Biochemist: The target is a YugN family protein: MDFINTGLEDISVTFPIAKEVAAKYDLVLAGQWDYERVTFDKKYTVAEGIYYLRVYAITPGGDIGSNDAVLEFITPQLGKHYYPHGVEYGEDEFYPPFVVNDCKKTIAAFVKDLQAVNLK

The starting nanobody, numbered sequentially, is: QVQLQESGGGLVQPGGSLRLSCAASGSISSIHFNGWYRQPPGKQREWVATINRRGRTYYADSVKGRFAISRDNAKNTVYLQMNDLKPEDTAVYYCNAIEHADISWGQGTQVTVSS

Here is the predicted structure of the unmutated complex.
Amino acid sequence: MDFINTGLEDISVTFPIAKEVAAKYDLVLAGQWDYERVTFDKKYTVAEGIYYLRVYAITPGGDIGSNDAVLEFITPQLGKHYYPHGVEYGEDEFYPPFVVNDCKKTIAAFVKDLQAVNLK
Amino acid sequence: QVQLQESGGGLVQPGGSLRLSCAASGSISSIHFNGWYRQPPGKQREWVATINRRGRTYYADSVKGRFAISRDNAKNTVYLQMNDLKPEDTAVYYCNAIEHADISWGQGTQVTVSS
């Protein structure tokens, strides 16, 4: 499930700042897919299974390892983990309402903190 | 995954212009970022330009003011307008598309700038 109209796509901040603020909301660095891309994950282990809130970002022409890398955000997703096949994000998937509500609060708080330091 | 195909490459004299096209197999309206990269002969692939789905553009310093990236959602196509071409712009040019964690690459088109 995608979270649209969050204000996150209007945010531009450096990678060290984004990582620091993300950690306040349990959004931890999941991996770098290459020099230009990063993902922050919040894991939910609940009775219905394992879910991930994923916040994606890129640094156009930059290097994530640089202290001055500027991130541009992508629409975040909530997905259900299916071992061993991976994470499913489909609209027909069951998402526990309390997980969805916590994702919305997490994203809103993350965006609010980032707006105070927004480079845009 | 969207499939991408570049076109519009060729041989051009210094100071000339070319427009590269990147045709997508489906709608690009959901694609978060589209980019152009190039690989000069014997060198590593380097970033050229990026456009987000809201139309914000980013350029490498070496091409700023000479190149313009654009998107046409109705035609599912991304463009790179290249003006004032120089011999150092000679490369294979690749387009890409980024949608969440997924990245798709085109096959590339050759641009040669030579007198």

Structural biologist: Every structure and binding change here comes from computation rather than measurement.

Biochemist: The first round is R53D+A101F. Binder R53 salt-bridges to target E9 and hydrogen-bonds to T75; binder A101 touches target Y56, and its backbone bonds to R37. What is your verdict?

Structural biologist: Unfavourable; predicted binding drops, and no reliable pose emerges. Aspartate could repel E9, or phenylalanine could be too bulky, but the pairing hides which matters.

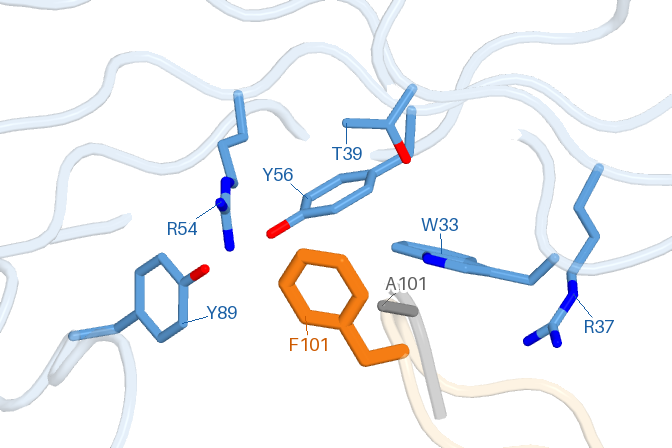
A101F near target W33, R37 and Y56, with the old side chain gray, the new one orange and target residues blue. These views use one predicted model apiece and draw its polar contacts as dashes; the discussion ignores those that don't recur across predictions.

Biochemist: In CDR3, H100 contacts target Y56, I74 and Q77 and bonds to the T75 backbone. My colleague thinks H100Y binds more poorly. Is that so?

Structural biologist: No, it is predicted to bind more strongly and becomes the parent. Tyrosine keeps the target's Y56 and Q77 and adds packing and a hydrogen bond with D2. Its longer reach probably outweighs the lost T75 bond.

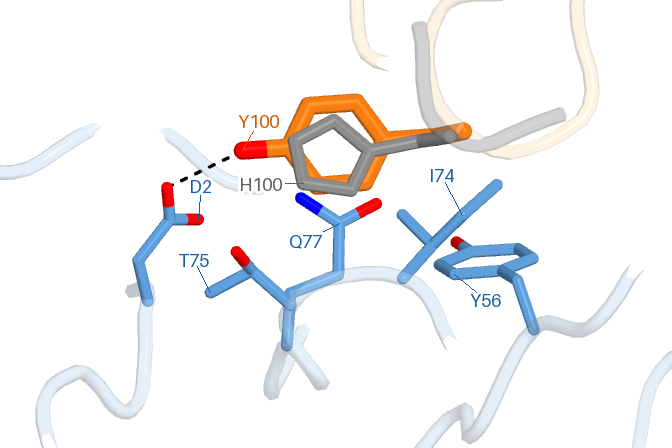
H100Y with target D2, Y56, T75 and Q77.

Biochemist: Binder I103 rests against target R37. Say whether I103T raises binding.

Structural biologist: It doesn't; predicted binding falls, so isoleucine stays. Threonine hydrogen-bonds to R37, which apparently cannot replace nonpolar packing along the arginine.

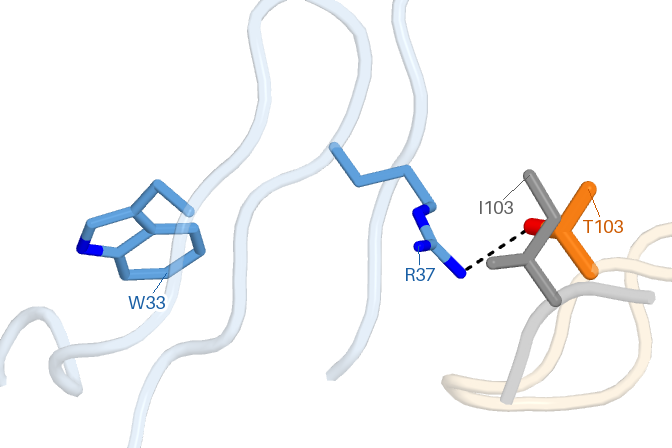
I103T with target W33 and R37.

Biochemist: In CDR2, R54 pairs with target D10. Binder R56 bonds to target S12 and pairs with E72, but lies against the positive K120. Would R54K+R56Y improve our hit?

Structural biologist: Yes, a predicted improvement, and the new parent. K54 keeps the D10 salt bridge and packs against E9 and D10. Binder Y56 bonds to D10 and touches K120, while binder Y58 gains a hydrogen bond to K120. Relieving repulsion may help, though neither substitution is isolated.

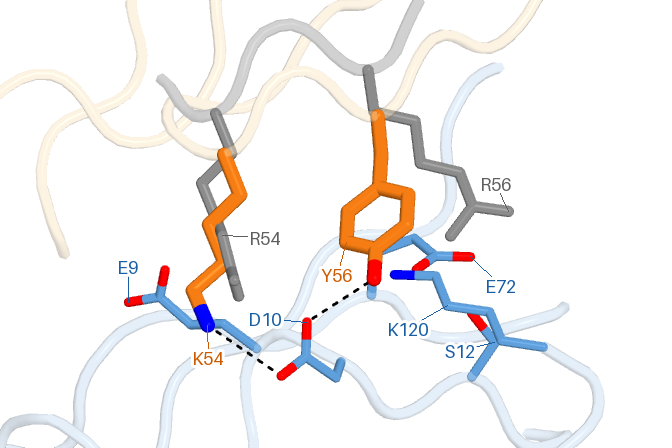
R54K+R56Y with target E9, D10, E72 and K120.

Biochemist: In CDR1, F33 lies against target I58, E72 and I74, and binder K54 holds D10. Tell me whether F33Y+K54N affects binding.

Structural biologist: It seems to: predicted binding weakens sharply, with no dependable pose. A hydroxyl may suit that largely nonpolar patch poorly, and asparagine cannot form a salt bridge. Either could be responsible.

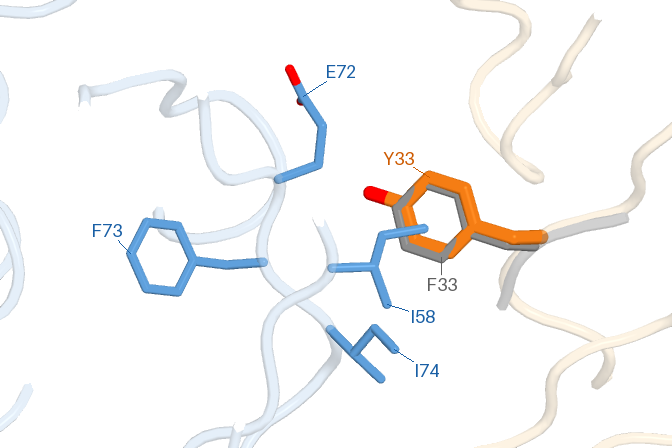
F33Y with target I58, E72 and I74.

Biochemist: Binder H32 touches target I74, and binder I103 touches R37. How do you judge H32L+I103V?

Structural biologist: Very unfavourable in the prediction, with no trustworthy pose. Both replacements could make nonpolar contacts, so the old contacts don't explain so large a drop.

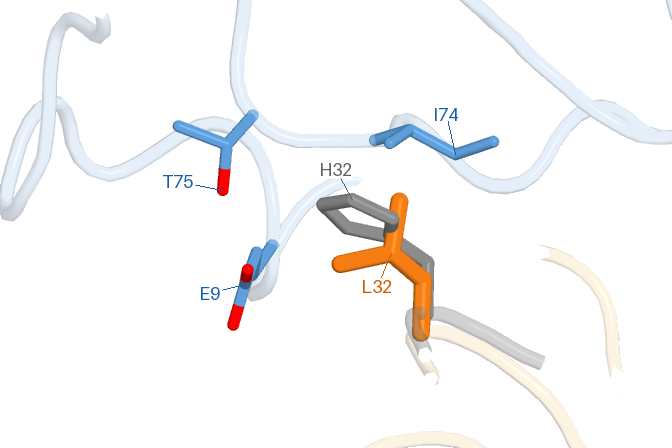
H32L with target E9, I74 and T75.

Biochemist: Binder A101 touches target W33 and Y56 and bonds to R37 through its backbone. Does A101G bind more poorly, as my colleague suspects?

Structural biologist: No, predicted binding is comparable, and the parent stays. Glycine loses the packing but keeps the backbone bond, suggesting that the methyl contributes little.

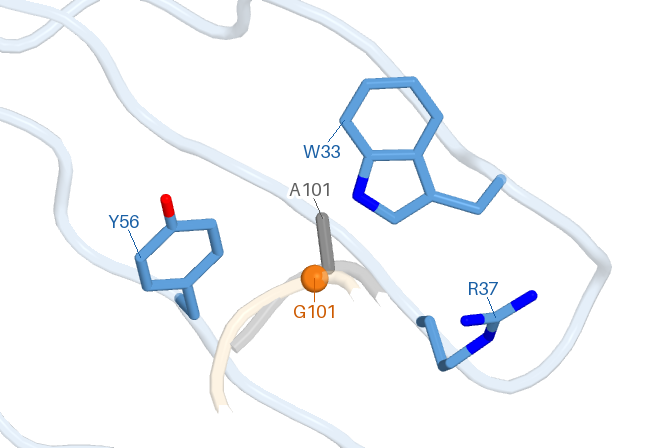
A101G with target W33, R37 and Y56.

Biochemist: Binder Y58 packs against target P60 and E72 and hydrogen-bonds to E72 and K120. Does Y58N raise binding?

Structural biologist: It doesn't; predicted binding falls steeply and the pose becomes uncertain. This single substitution suggests that a short polar group cannot replace the ring's broad contact.

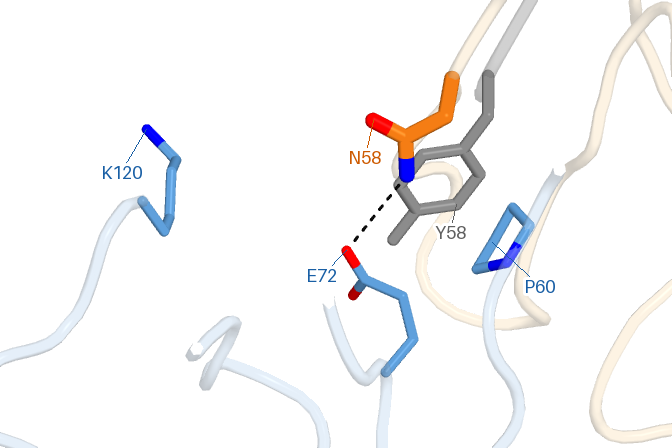
Y58N with target P60, E72 and K120.

Biochemist: Binder K54 pairs with target D10, and I98 in CDR3 contacts target I58. Would K54Y+I98Y be a better hit?

Structural biologist: No, a large predicted setback, without a convincing pose. Position 54 loses its charge and a ring at 98 may crowd the interface, but I cannot separate the effects.

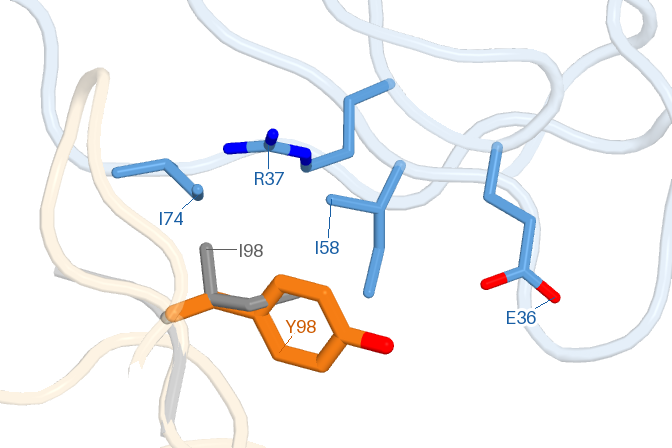
I98Y, laid onto the parent's pose, with target E36, R37, I58 and I74.

Biochemist: Binder T50 and Y58 both touch target P60, and Y58 also bonds to E72 and K120. Does T50E+Y58G affect binding?

Structural biologist: It seems to: computed binding is far weaker, and the placement is unreliable. Losing the ring could suffice, judging by Y58N, so we learn little about glutamate at 50.

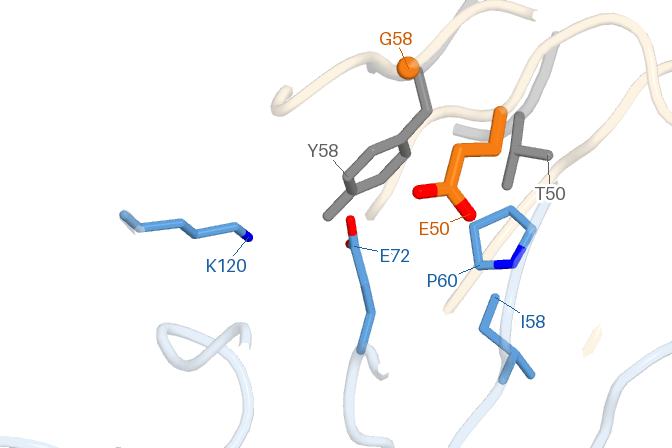
T50E+Y58G with target I58, P60, E72 and K120.

Biochemist: Binder F33 and I98 share target I58, with F33 also reaching E72 and I74. What is your verdict on F33L+I98L?

Structural biologist: Strongly unfavourable; predicted binding drops and no firm pose remains. Both positions stay hydrophobic, so shape probably matters at one or both.

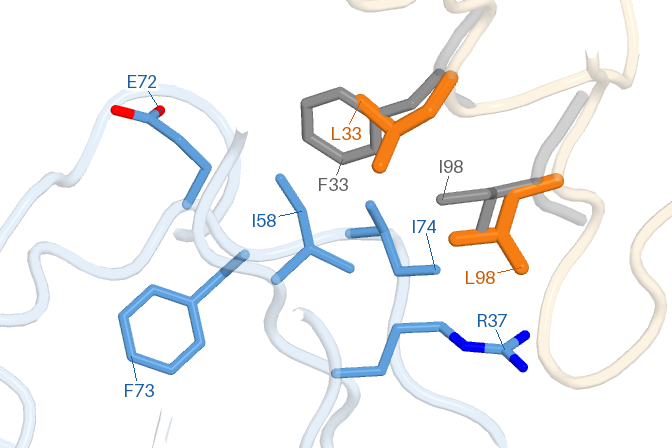
F33L+I98L with target R37, I58, E72 and I74.

Biochemist: Binder Y58 contacts target P60, E72 and K120, while binder E99 has no steady partner. My colleague expects Y58W+E99Q to bind more poorly. Do you agree?

Structural biologist: No, it is predicted to bind more strongly and becomes the parent. W58 keeps the packing on P60 and E72 and the E72 bond, but loses the K120 bond. Q99 also lacks a steady contact. The broader ring may help, as might removing a negative charge near this acidic target.

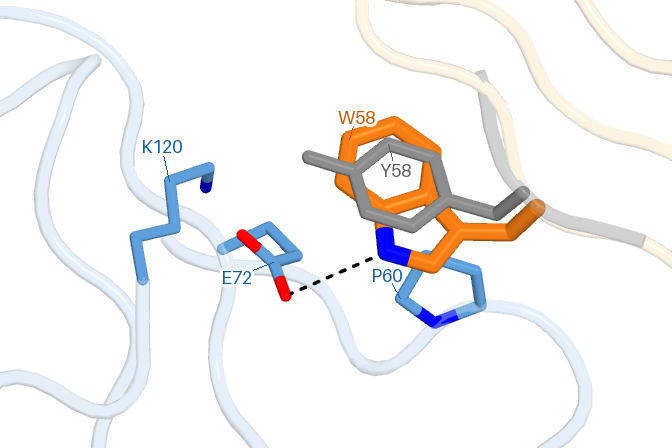
Y58W with target P60, E72 and K120.

Biochemist: Binder Y56 bonds to target D10 and leans on K120. Say whether Y56D raises binding.

Structural biologist: It does in the prediction, and we carry it forward. D56 salt-bridges to K120, the likely source of the gain. Binder K54 now bonds to the E9 backbone, though it also nears K120, and I98 gains contact with R37. Binder W58 loses its E72 bond, and Y100 loses a contact with I74.

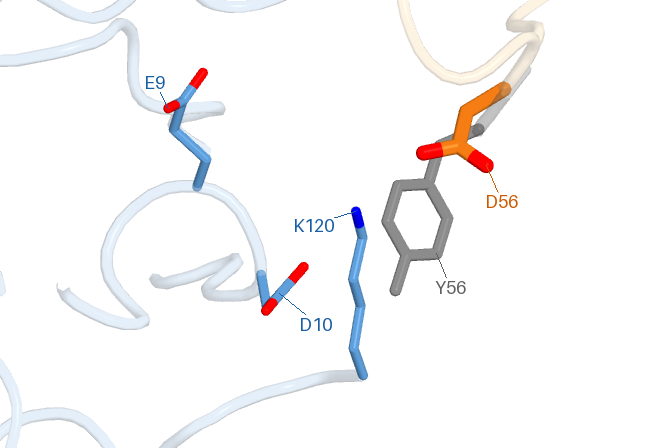
Y56D with target E9, D10 and K120.

Biochemist: Binder W58 covers target P60 and E72, while binder D102 only grazes R37. Would W58K+D102P improve our hit?

Structural biologist: No, a major predicted setback, with no reliable pose. That fits the other losses of a ring at 58, although proline could also distort CDR3.

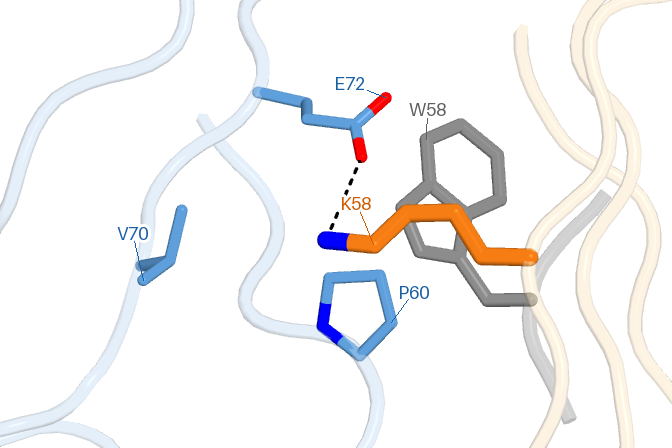
W58K with target P60, V70 and E72.

Biochemist: Binder H32 rests on target I74, and binder I103 on R37. Tell me whether H32L+I103W affects binding.

Structural biologist: It seems to: predicted binding is much weaker, and the pose is unresolved. H32L is common to two steep drops, which casts suspicion on it, but both also change 103.

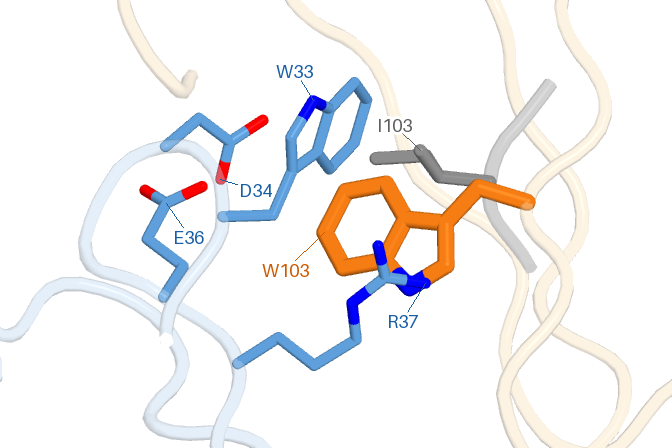
I103W with target W33, E36 and R37.

Biochemist: Binder D56 pairs with target K120. How do you rate D56E?

Structural biologist: Neutral; predicted binding is flat, and aspartate stays. Glutamate keeps the salt bridge, so charge seems to count more than length.

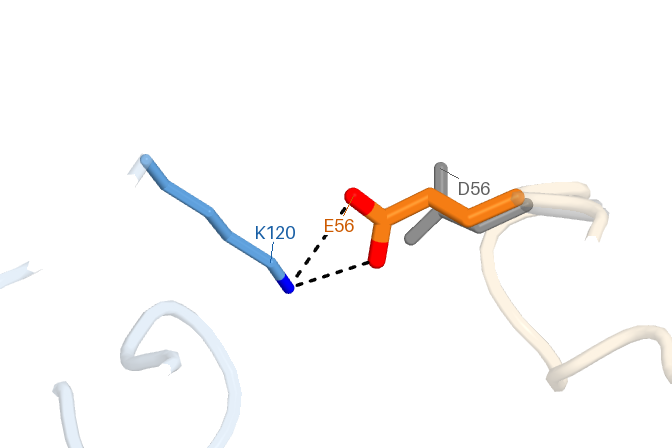
D56E with target K120.

Biochemist: Binder Y100 contacts target D2, Y56 and Q77, and binder A101 touches target Y56 and bonds to R37. Is Y100I+A101L weaker, as my colleague thinks?

Structural biologist: Yes, it is predicted to be far weaker, with no credible pose. Isoleucine cannot supply the D2 hydrogen bond, and leucine may be too large at 101. Neither is isolated.

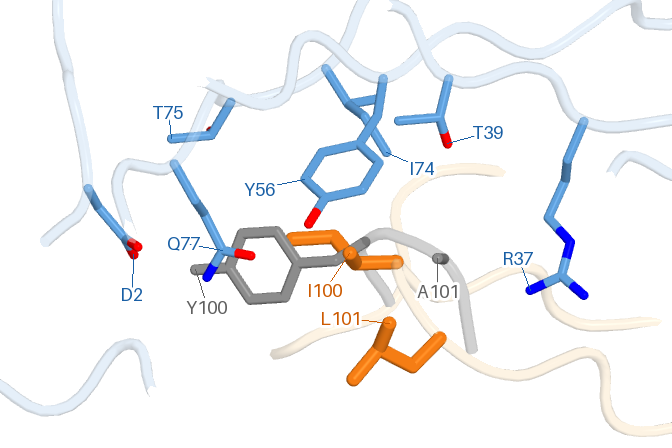
Y100I+A101L with target D2, R37, Y56 and Q77.

Biochemist: Which design is best overall?

Structural biologist: It carries R54K+R56D+Y58W+E99Q+H100Y, has a confidently modelled interface, and is predicted to bind far better than the start: QVQLQESGGGLVQPGGSLRLSCAASGSISSIHFNGWYRQPPGKQREWVATINRKGDTWYADSVKGRFAISRDNAKNTVYLQMNDLKPEDTAVYYCNAIQYADISWGQGTQVTVSS

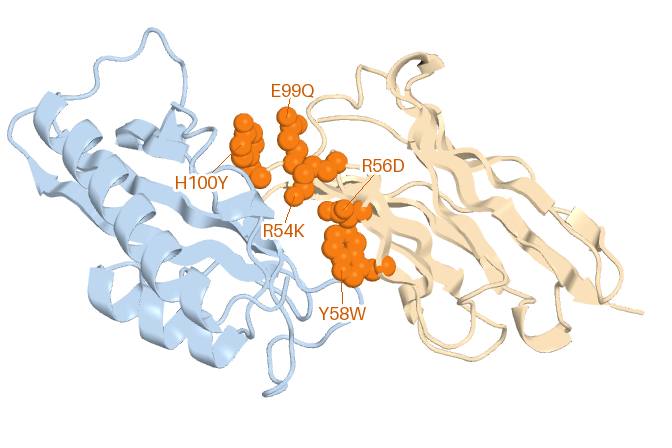
The final complex, with the target pale blue, the binder pale orange and the changed side chains as orange spheres.

Biochemist: What does this target want from a binder?

Structural biologist: The predictions favor an aromatic ring at binder 58 over target P60 and E72, tyrosine at 100 reaching D2, an acid at 56 facing K120, and isoleucine at 103 against R37. They also support keeping positive charges at 53 and 54 for E9 and D10, and H32, F33 and I98 around the target's I58 and I74, though those positions change only in pairs. The binder's framework Y37 and W47, contacting E36 and P60 respectively, are untested.

Alanine or glycine suits 101. Avoid losing the ring at 58 or putting threonine at 103, and be wary of bulk at 101 and of reshaping the hydrophobic contacts at 33 and 98.